Client: The target is a response regulator receiver from Verrucomicrobiota: MNTILLVEDDPACAAMLRTALNTFGHQVVLAPDGKQALRLFDPQSMNVAVVDLMMPEMDGMELIMRLQEREPGVRVIAMTGGGRGKPEAYLRMAERLGAVKSLAKPFPLEALRQAVGECLDA

The starting antibody Fv, numbered sequentially along each chain, is: VH: EVHLVESGGALVKPGGSLKLSCAASGFTLSSYAMSWVRQTPDKRLEWVATILTSEDYTYYPDSVKGQFTISRDNAKNTLYLQMSSLKSEDTAMYYCSIRVQITKDYWGQGTSVTVSS VL: DVLMTQTPLSLPVSLGDQASISCKSSQSFVDSNILILDEWYLQKPGQSPKLLVYKLSGMESGVPDRFSGSGSGTDFTLKISRVEAEDLGTYYCFQMSYTTAAFGGGTKLEIK

Here is the predicted structure of the unmutated complex.
């Protein structure tokens, strides 16, 4: 059982992803934005973060950087595609910058299970 | 700790081929993007290839596109650079590097390639 | 491919001086609406380059407090507020998007 930081501003998407992660056997701390994510992040209990790159107010890449500054061991799953911008560019850049996995919305929930497994194994 | 060791550098004739290896330890190679960067004798740095984690996306500058191929063997935790049609301009120290965080990368010590008749 | 023009090529200083290094790219990735990472590397003799300062799409972040980066579009500057002996070596600017990357030609920071 692991605690996952889930950063997602869309409440319906956040609820669905939380439920999926709980079903996979993980505890979830949900943050609706980057400020809350930084406040709620606990380096001692959270080794995996699932981050939506396309958030209002804060660049998801900036959030990933700040999480890694607090805990270099945190593993990151980047996601995007909620109808904003150019998701391919963001996903590929996240991977180039050290994200373990990137997921384009919509994605099958099994892809999320596998991505979390890879982060825990990595 | 992250550790990268390049090998396979050699003296080759123009038109020749060479395959470089980068052995990785301290991390799972397939979990992170990796790159090859070369330093020419005049100390200029040139990025020459990147491979991403998803679907084996690969990228190259126009100067080596079609000439170099980056690949990896996840079972051996090893990154490769296949070079063909080598020219004197390809003479350089070749480094592999890994970006494990936005603010942190690791580089090997390099392997030397000399292309000369 | 992107050409990065870095100036000066050599920068002699005394310890404690302020230093400034400039870099210009031949193309603006901002105009293409592509994410850009701007970074500075330091290479000391006999060593691999080491990442020093980074910036995401107009945001600044520097690891040591005496180093700072600035700039937008095609023009970037690294400043060192008080040069220490450990800062000597060759500095390279670096720009990256998801499909490409380029280094500047280098600036040797050395004692007068």
């Amino acid at each position: 059982m692991n605690t996952i930081l889930l950063v997602e501003d869309d409440p319906a998407c956040a609820a669905m992803l939380r439920t999926a992660l709980n079903t996979f056997g993980h505890q979830v701390v949900l943050a609706p934005d980057g400020k809350q994510a930084l406040r709620l992040f606990d380096p001692q209990s959270m080794n995996v973060a699932v981050v939506d790159l396309m958030m209002p107010e804060m660049d998801g890449m900036e959030l990933i950087m700040r999480l890694q500054e607090r805990e270099p061991g945190v593993r990151v799953i980047a996601m995007t595609g909620g109808g904003r911008g150019k998701p391919e560019a963001y996903l590929r850049m996240a991977e180039r910058l050290g994200a373990v996995k990137s997921l384009a919305k919509p994605f099958p929930l099994e892809a999320l299970r596998q991505a979390v497994g890879e982060c825990l194994d990595a | 700790e992250v550790h990268l060791v390049e090998s396979g550098g050699a003296l080759v004739k123009p038109g020749g081929s060479l395959k470089l290896s980068c052995a990785a330890s301290g991390f799972t190679l397939s979990s992170y993007a990796m790159s090859w960067v070369r330093q020419t004798p005049d100390k200029r740095l040139e990025w020459v290839a990147t491979i991403l984690t998803s679907e084996d996306y690969t990228y190259y500058p126009d100067s080596v596109k079609g000439q170099f191929t980056i690949s990896r063997d996840n079972a051996k935790n090893t990154l490769y650079l296949q070079m063909s049609s080598l020219k004197s301009e390809d003479t350089a120290m070749y480094y592999c590097s890994i970006r494990v965080q936005i603010t942190k990368d690791y580089w090997g010590q390099g392997t030397s390639v000399t292309v000369s008749s | 491919d992107v050409l990065m023009t870095q100036t000066p090529l050599s920068l002699p200083v005394s310890l404690g001086d302020q230093a400034s290094i400039s870099c210009k790219s031949s193309q603006s990735f901002v105009d293409s609406n592509i994410l850009i990472l701007d970074e500075w590397y330091l290479q000391k003799p006999g060593q691999s380059p080491k990442l020093l300062v980074y910036k995401l799409s107009g945001m600044e972040s520097g690891v040591p407090d005496r180093f700072s980066g600035s700039g937008s579009g095609t023009d970037f500057t690294l400043k060192i507020s008080r040069v220490e002996a450990e800062d000597l070596g060759t500095y390279y600017c670096f720009q990256m998007s998801y499909t490409t990357a380029a280094f500047g030609g280098g600036t040797k920071l050395e004692i007068k």

Consultant: The structures and effects discussed here are a model's predictions, plausible but never measured.

Client: Does VH Y57N retain, exceed or fall short of the starting design's predicted binding?

Consultant: It retains it. In CDR-H2, N57 still lies against target R92 but loses the tyrosine's hydrogen bond to it, so that bond looks dispensable. The starting design stays.

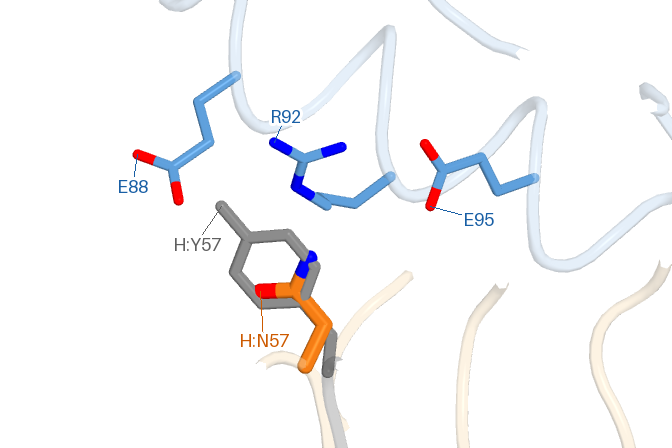
VH Y57N near target E88, R92 and E95, with the old side chain gray, the new one orange and the target blue. Dashes in these pictures mark polar contacts in a single prediction; the text goes by what most predictions agree on, which may be fewer bonds.

Client: Would you expect VH T50Q with VL Y54K to help engage the target?

Consultant: No, they should greatly hinder it. VH T50 hydrogen-bonds to target R96, while VL framework residue Y54 rests on target M65 and hydrogen-bonds to E69. The mutant cannot be placed reliably; crowding by glutamine or loss of the ring could be responsible.

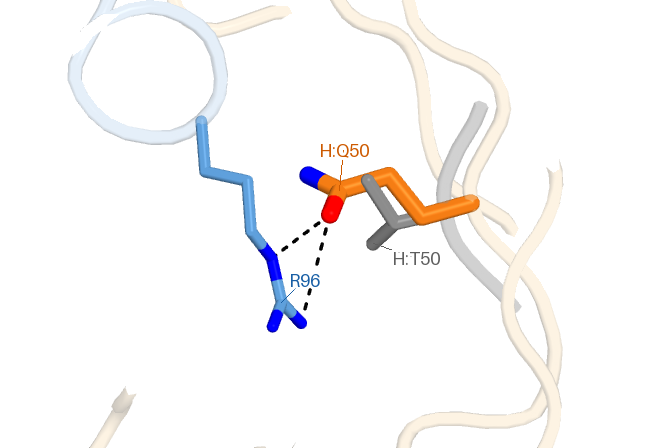
VH T50Q beside target R96.

Client: Is the target predicted to be held less tightly after VH L52V and VL L35F?

Consultant: Yes, far less tightly. VH L52 fits against target R92, E95 and R96, and VL L35 against M61 and M93. The new pose is uncertain, but valine may be too short or phenylalanine too bulky.

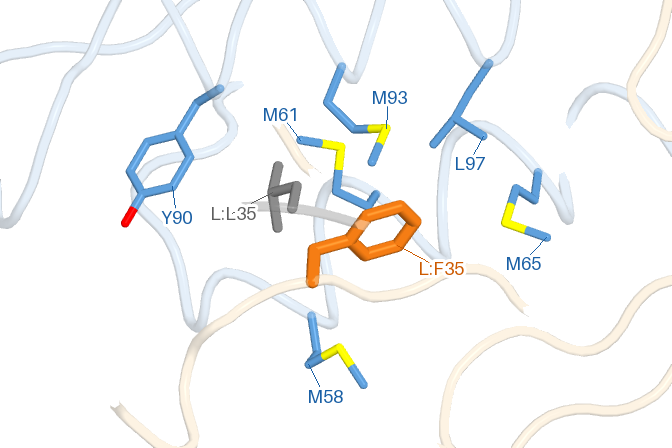
VL L35F amid target M61, M93 and their neighbors.

Client: Do VH Q101T and T103F make a stronger predicted partner?

Consultant: No, a weaker one. In CDR-H3, Q101 touches target Q68 and hydrogen-bonds to P72's backbone, while T103 meets M65. No dependable pose emerges, and either swap could be at fault.

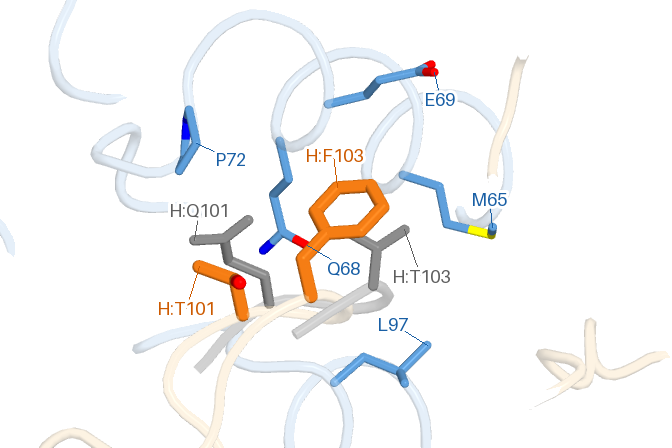
VH Q101T and T103F near target M65, Q68 and P72.

Client: In which direction do VH Y32W and VL S61D push predicted binding?

Consultant: Sharply downward. VH Y32 hydrogen-bonds to target R75 and covers G98 and V100; VL S61 touches target M65. The mutant's placement is unclear, though a larger ring or a charge beside methionine might fit poorly.

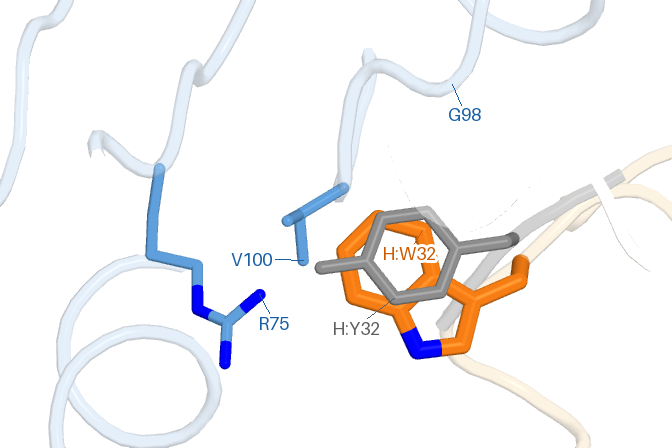
VH Y32W near target R75, G98 and V100.

Client: How does VL F94V with Y98H compare in predicted binding?

Consultant: It exceeds the start and becomes the best design so far. In CDR-L3, position 94 makes no lasting target contact with either residue. H98 keeps the tyrosine's contacts with target A89, R92 and M93 but loses a backbone hydrogen bond to R96. These contacts don't explain the gain.

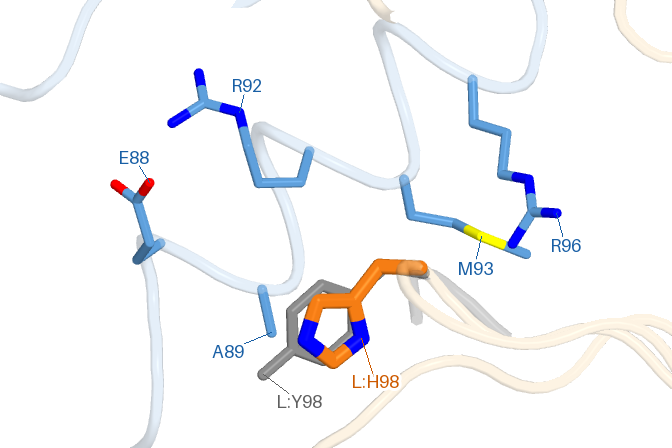
VL Y98H near target A89, R92, M93 and R96.

Client: Would you expect VL N33E to help?

Consultant: No, engagement seems unaffected. In CDR-L1, N33 only grazes target K86 and Y90. Glutamate settles against K86, but the opposite charges bring no evident benefit, so N33 stays.

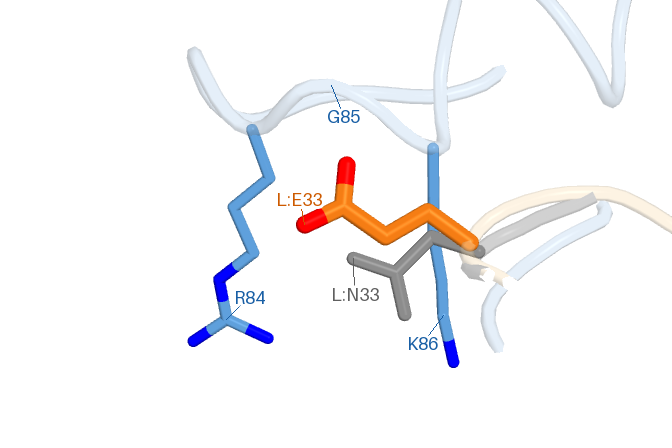
VL N33E near target R84, G85 and K86.

Client: Will VL E60D with S97T loosen the modelled hold?

Consultant: No, it stays about equally tight, and neither is kept. Position 60 has no persistent target contact either way. Position 97 hydrogen-bonds to target R96 through its backbone, which threonine preserves.

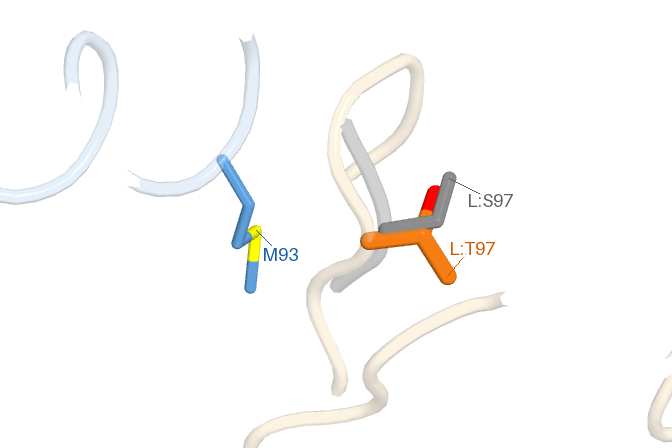
VL S97T near target M93.

Client: Does VH Q101N give the target a stronger partner?

Consultant: Yes, a stronger one is predicted, and it is now the best design so far. In the preceding design, Q101 touches target Q68 and P72 but no longer makes the hydrogen bond to P72's backbone. Asparagine restores it, while VH T103 and VL Y54 gain contact with target E69, and VL M59 with target D59. The shorter amide may seat the loop better.

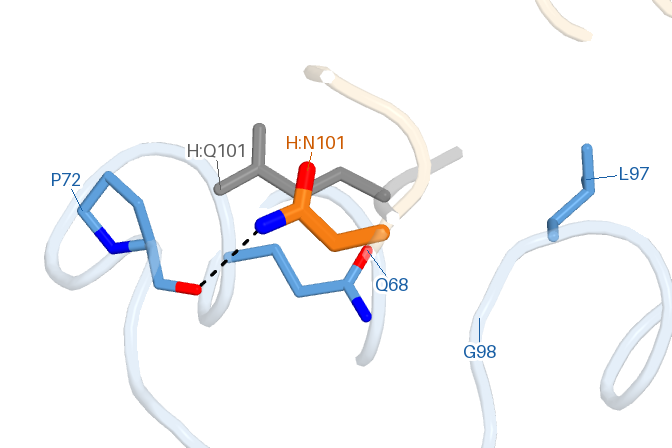
VH Q101N near target Q68 and P72.

Client: Which way do VH Y59R and VL L56M move predicted binding?

Consultant: Steeply downward. VH Y59 brushes target R92, and VL L56 rests on target M61. Repulsion between arginines or a poorer methionine fit is conceivable, but the pose is too uncertain to tell.

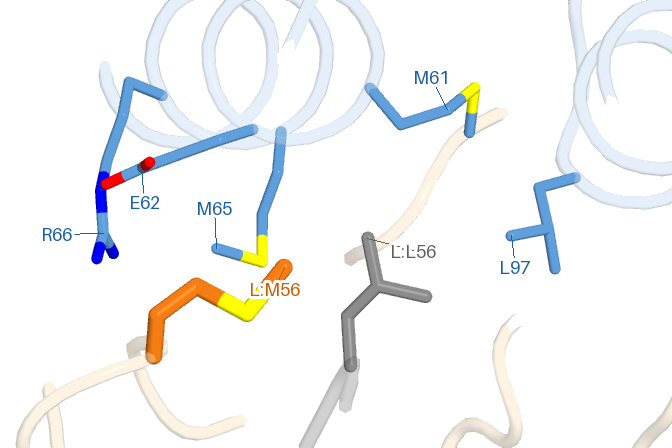
VL L56M overlaid on the earlier design's pose, near target M61, E62 and M65.

Client: How does VH Y57I compare with the best design so far?

Consultant: It retains the predicted binding and isn't adopted. Y57 here hydrogen-bonds to target E88 and R92; isoleucine simply leans on R92. As with asparagine, neither ring nor hydroxyl seems essential.

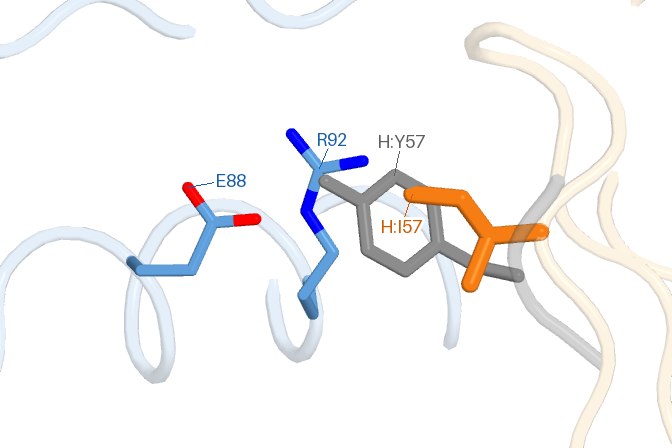
VH Y57I beside target E88 and R92.

Client: Would you expect VH S54R to help?

Consultant: No, it should hinder engagement. In CDR-H2, S54 hydrogen-bonds to target E95 through both backbone and side chain. Arginine reaches the backbone of target S102 instead, and VH T53 also loses its bond to E95. A small hydroxyl seems to suit this glutamate better than a long, positive side chain.

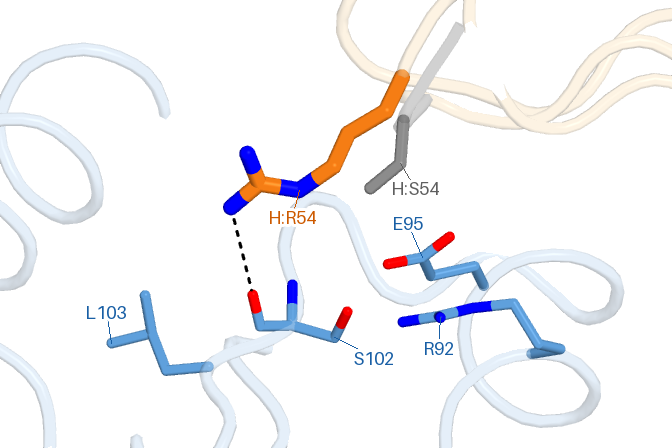
VH S54R near target E95 and S102.

Client: Is a looser hold predicted after VL M59L and S97T?

Consultant: No, an equally tight one, so neither is adopted. In CDR-L2, leucine keeps the methionine's contacts with target E62 and M65, giving up only target D59. T97 preserves the backbone bond to target R96.

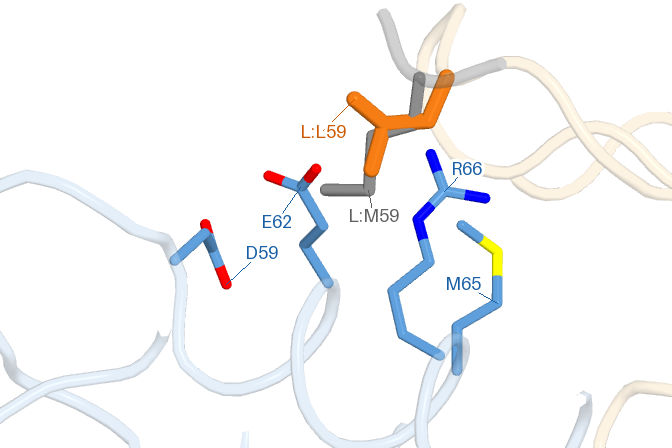
VL M59L near target D59, E62 and M65.

Client: Does VH Y32I make a stronger predicted partner?

Consultant: No, an equivalent one, and Y32 stays. By now this CDR-H1 tyrosine touches only target V100. Isoleucine loses that contact, and VL L37 leaves target L97, but new hydrogen bonds from the backbones of VH S31 and T53 to target R75 and E95 may compensate.

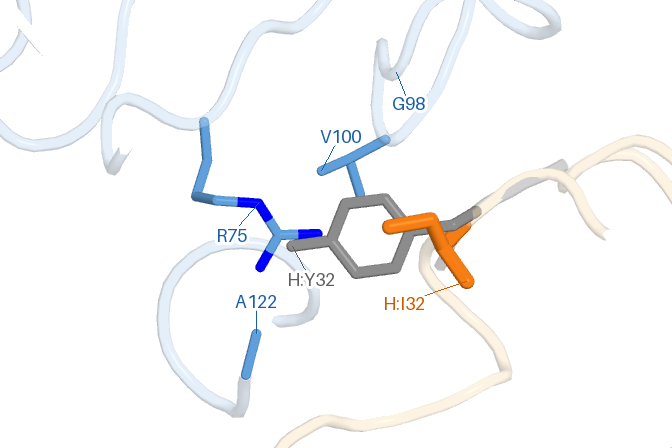
VH Y32I near target R75 and V100.

Client: In which direction do VH V100F and VL S97T push predicted binding?

Consultant: Upward, making this mutant the best design so far. VH F100, like the valine, only skims target G98, and VL T97 keeps the backbone bond to target R96. The earlier neutral pairs containing S97T hint that phenylalanine matters, but neither swap appears alone, and the contacts don't explain the gain.

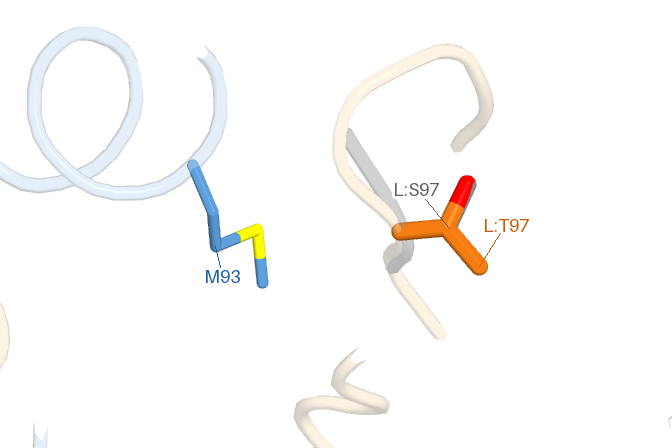
VL S97T near target M93.

Client: Does VH S31M with N101H retain, exceed or fall short of that predicted binding?

Consultant: It falls far short. M31 adds target R75 to the serine's contacts with V100 and A122. H101 still touches target Q68 but loses the bond to P72's backbone, and VH S54 loses its backbone bond to target E95. Those losses may contribute, though the swaps can't be separated.

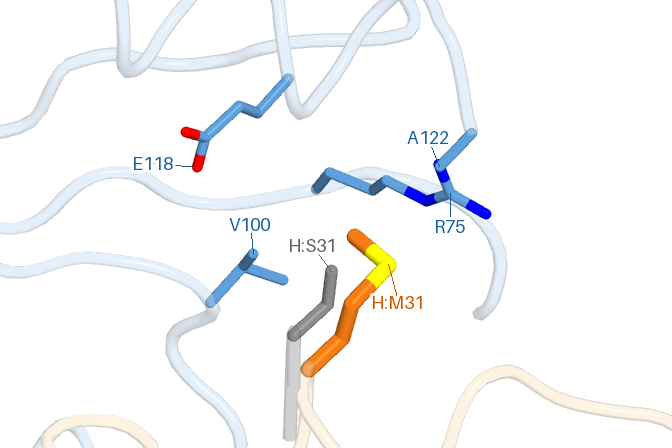
VH S31M near target R75, V100 and A122.

Client: Which design is best overall?

Consultant: The one carrying VH V100F and Q101N with VL F94V, S97T and Y98H. Its modelled interface is confident, and its predicted binding is far better than the start's.

Its sequence is: VH: EVHLVESGGALVKPGGSLKLSCAASGFTLSSYAMSWVRQTPDKRLEWVATILTSEDYTYYPDSVKGQFTISRDNAKNTLYLQMSSLKSEDTAMYYCSIRFNITKDYWGQGTSVTVSS VL: DVLMTQTPLSLPVSLGDQASISCKSSQSFVDSNILILDEWYLQKPGQSPKLLVYKLSGMESGVPDRFSGSGSGTDFTLKISRVEAEDLGTYYCVQMTHTTAAFGGGTKLEIK

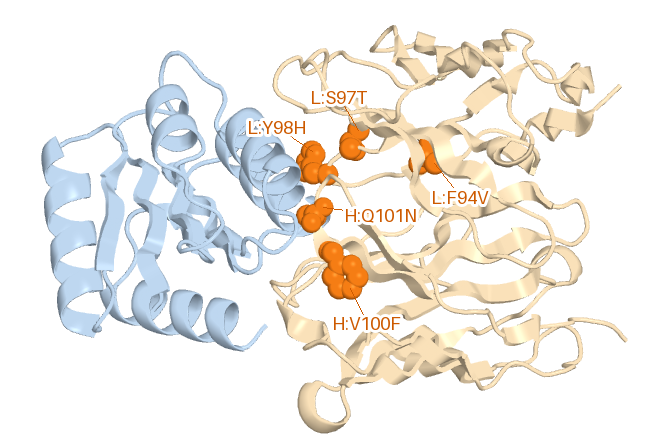
The final complex, with the target pale blue, the binder pale orange and the changed side chains as orange spheres.

Client: What does this target want from a binder?

Consultant: The predictions favor aliphatic side chains on its hydrophobic helical patch of M61, M65, M93 and L97, supplied by VL L35, L37 and L56 and VH I102. Target R96 takes hydrogen bonds from VH T50 and the backbones of VL T97 and T100, with VH L52 alongside.

Nearby, they favor small hydroxyls at VH 53 and 54 for target E95, a short amide at VH 101 for P72's backbone, and VL Y54 against M65 and E69. VH F100 and VL V94, T97 and H98 are favored only as parts of pairs.

VH 57 and VL 33 look tolerant, as do isoleucine at VH 32 and leucine at VL 59. The predictions disfavor arginine at VH 54 and, less certainly because those swaps came paired, bulkier or newly charged residues at snug contacts such as VH 50, VL 35 and VL 54.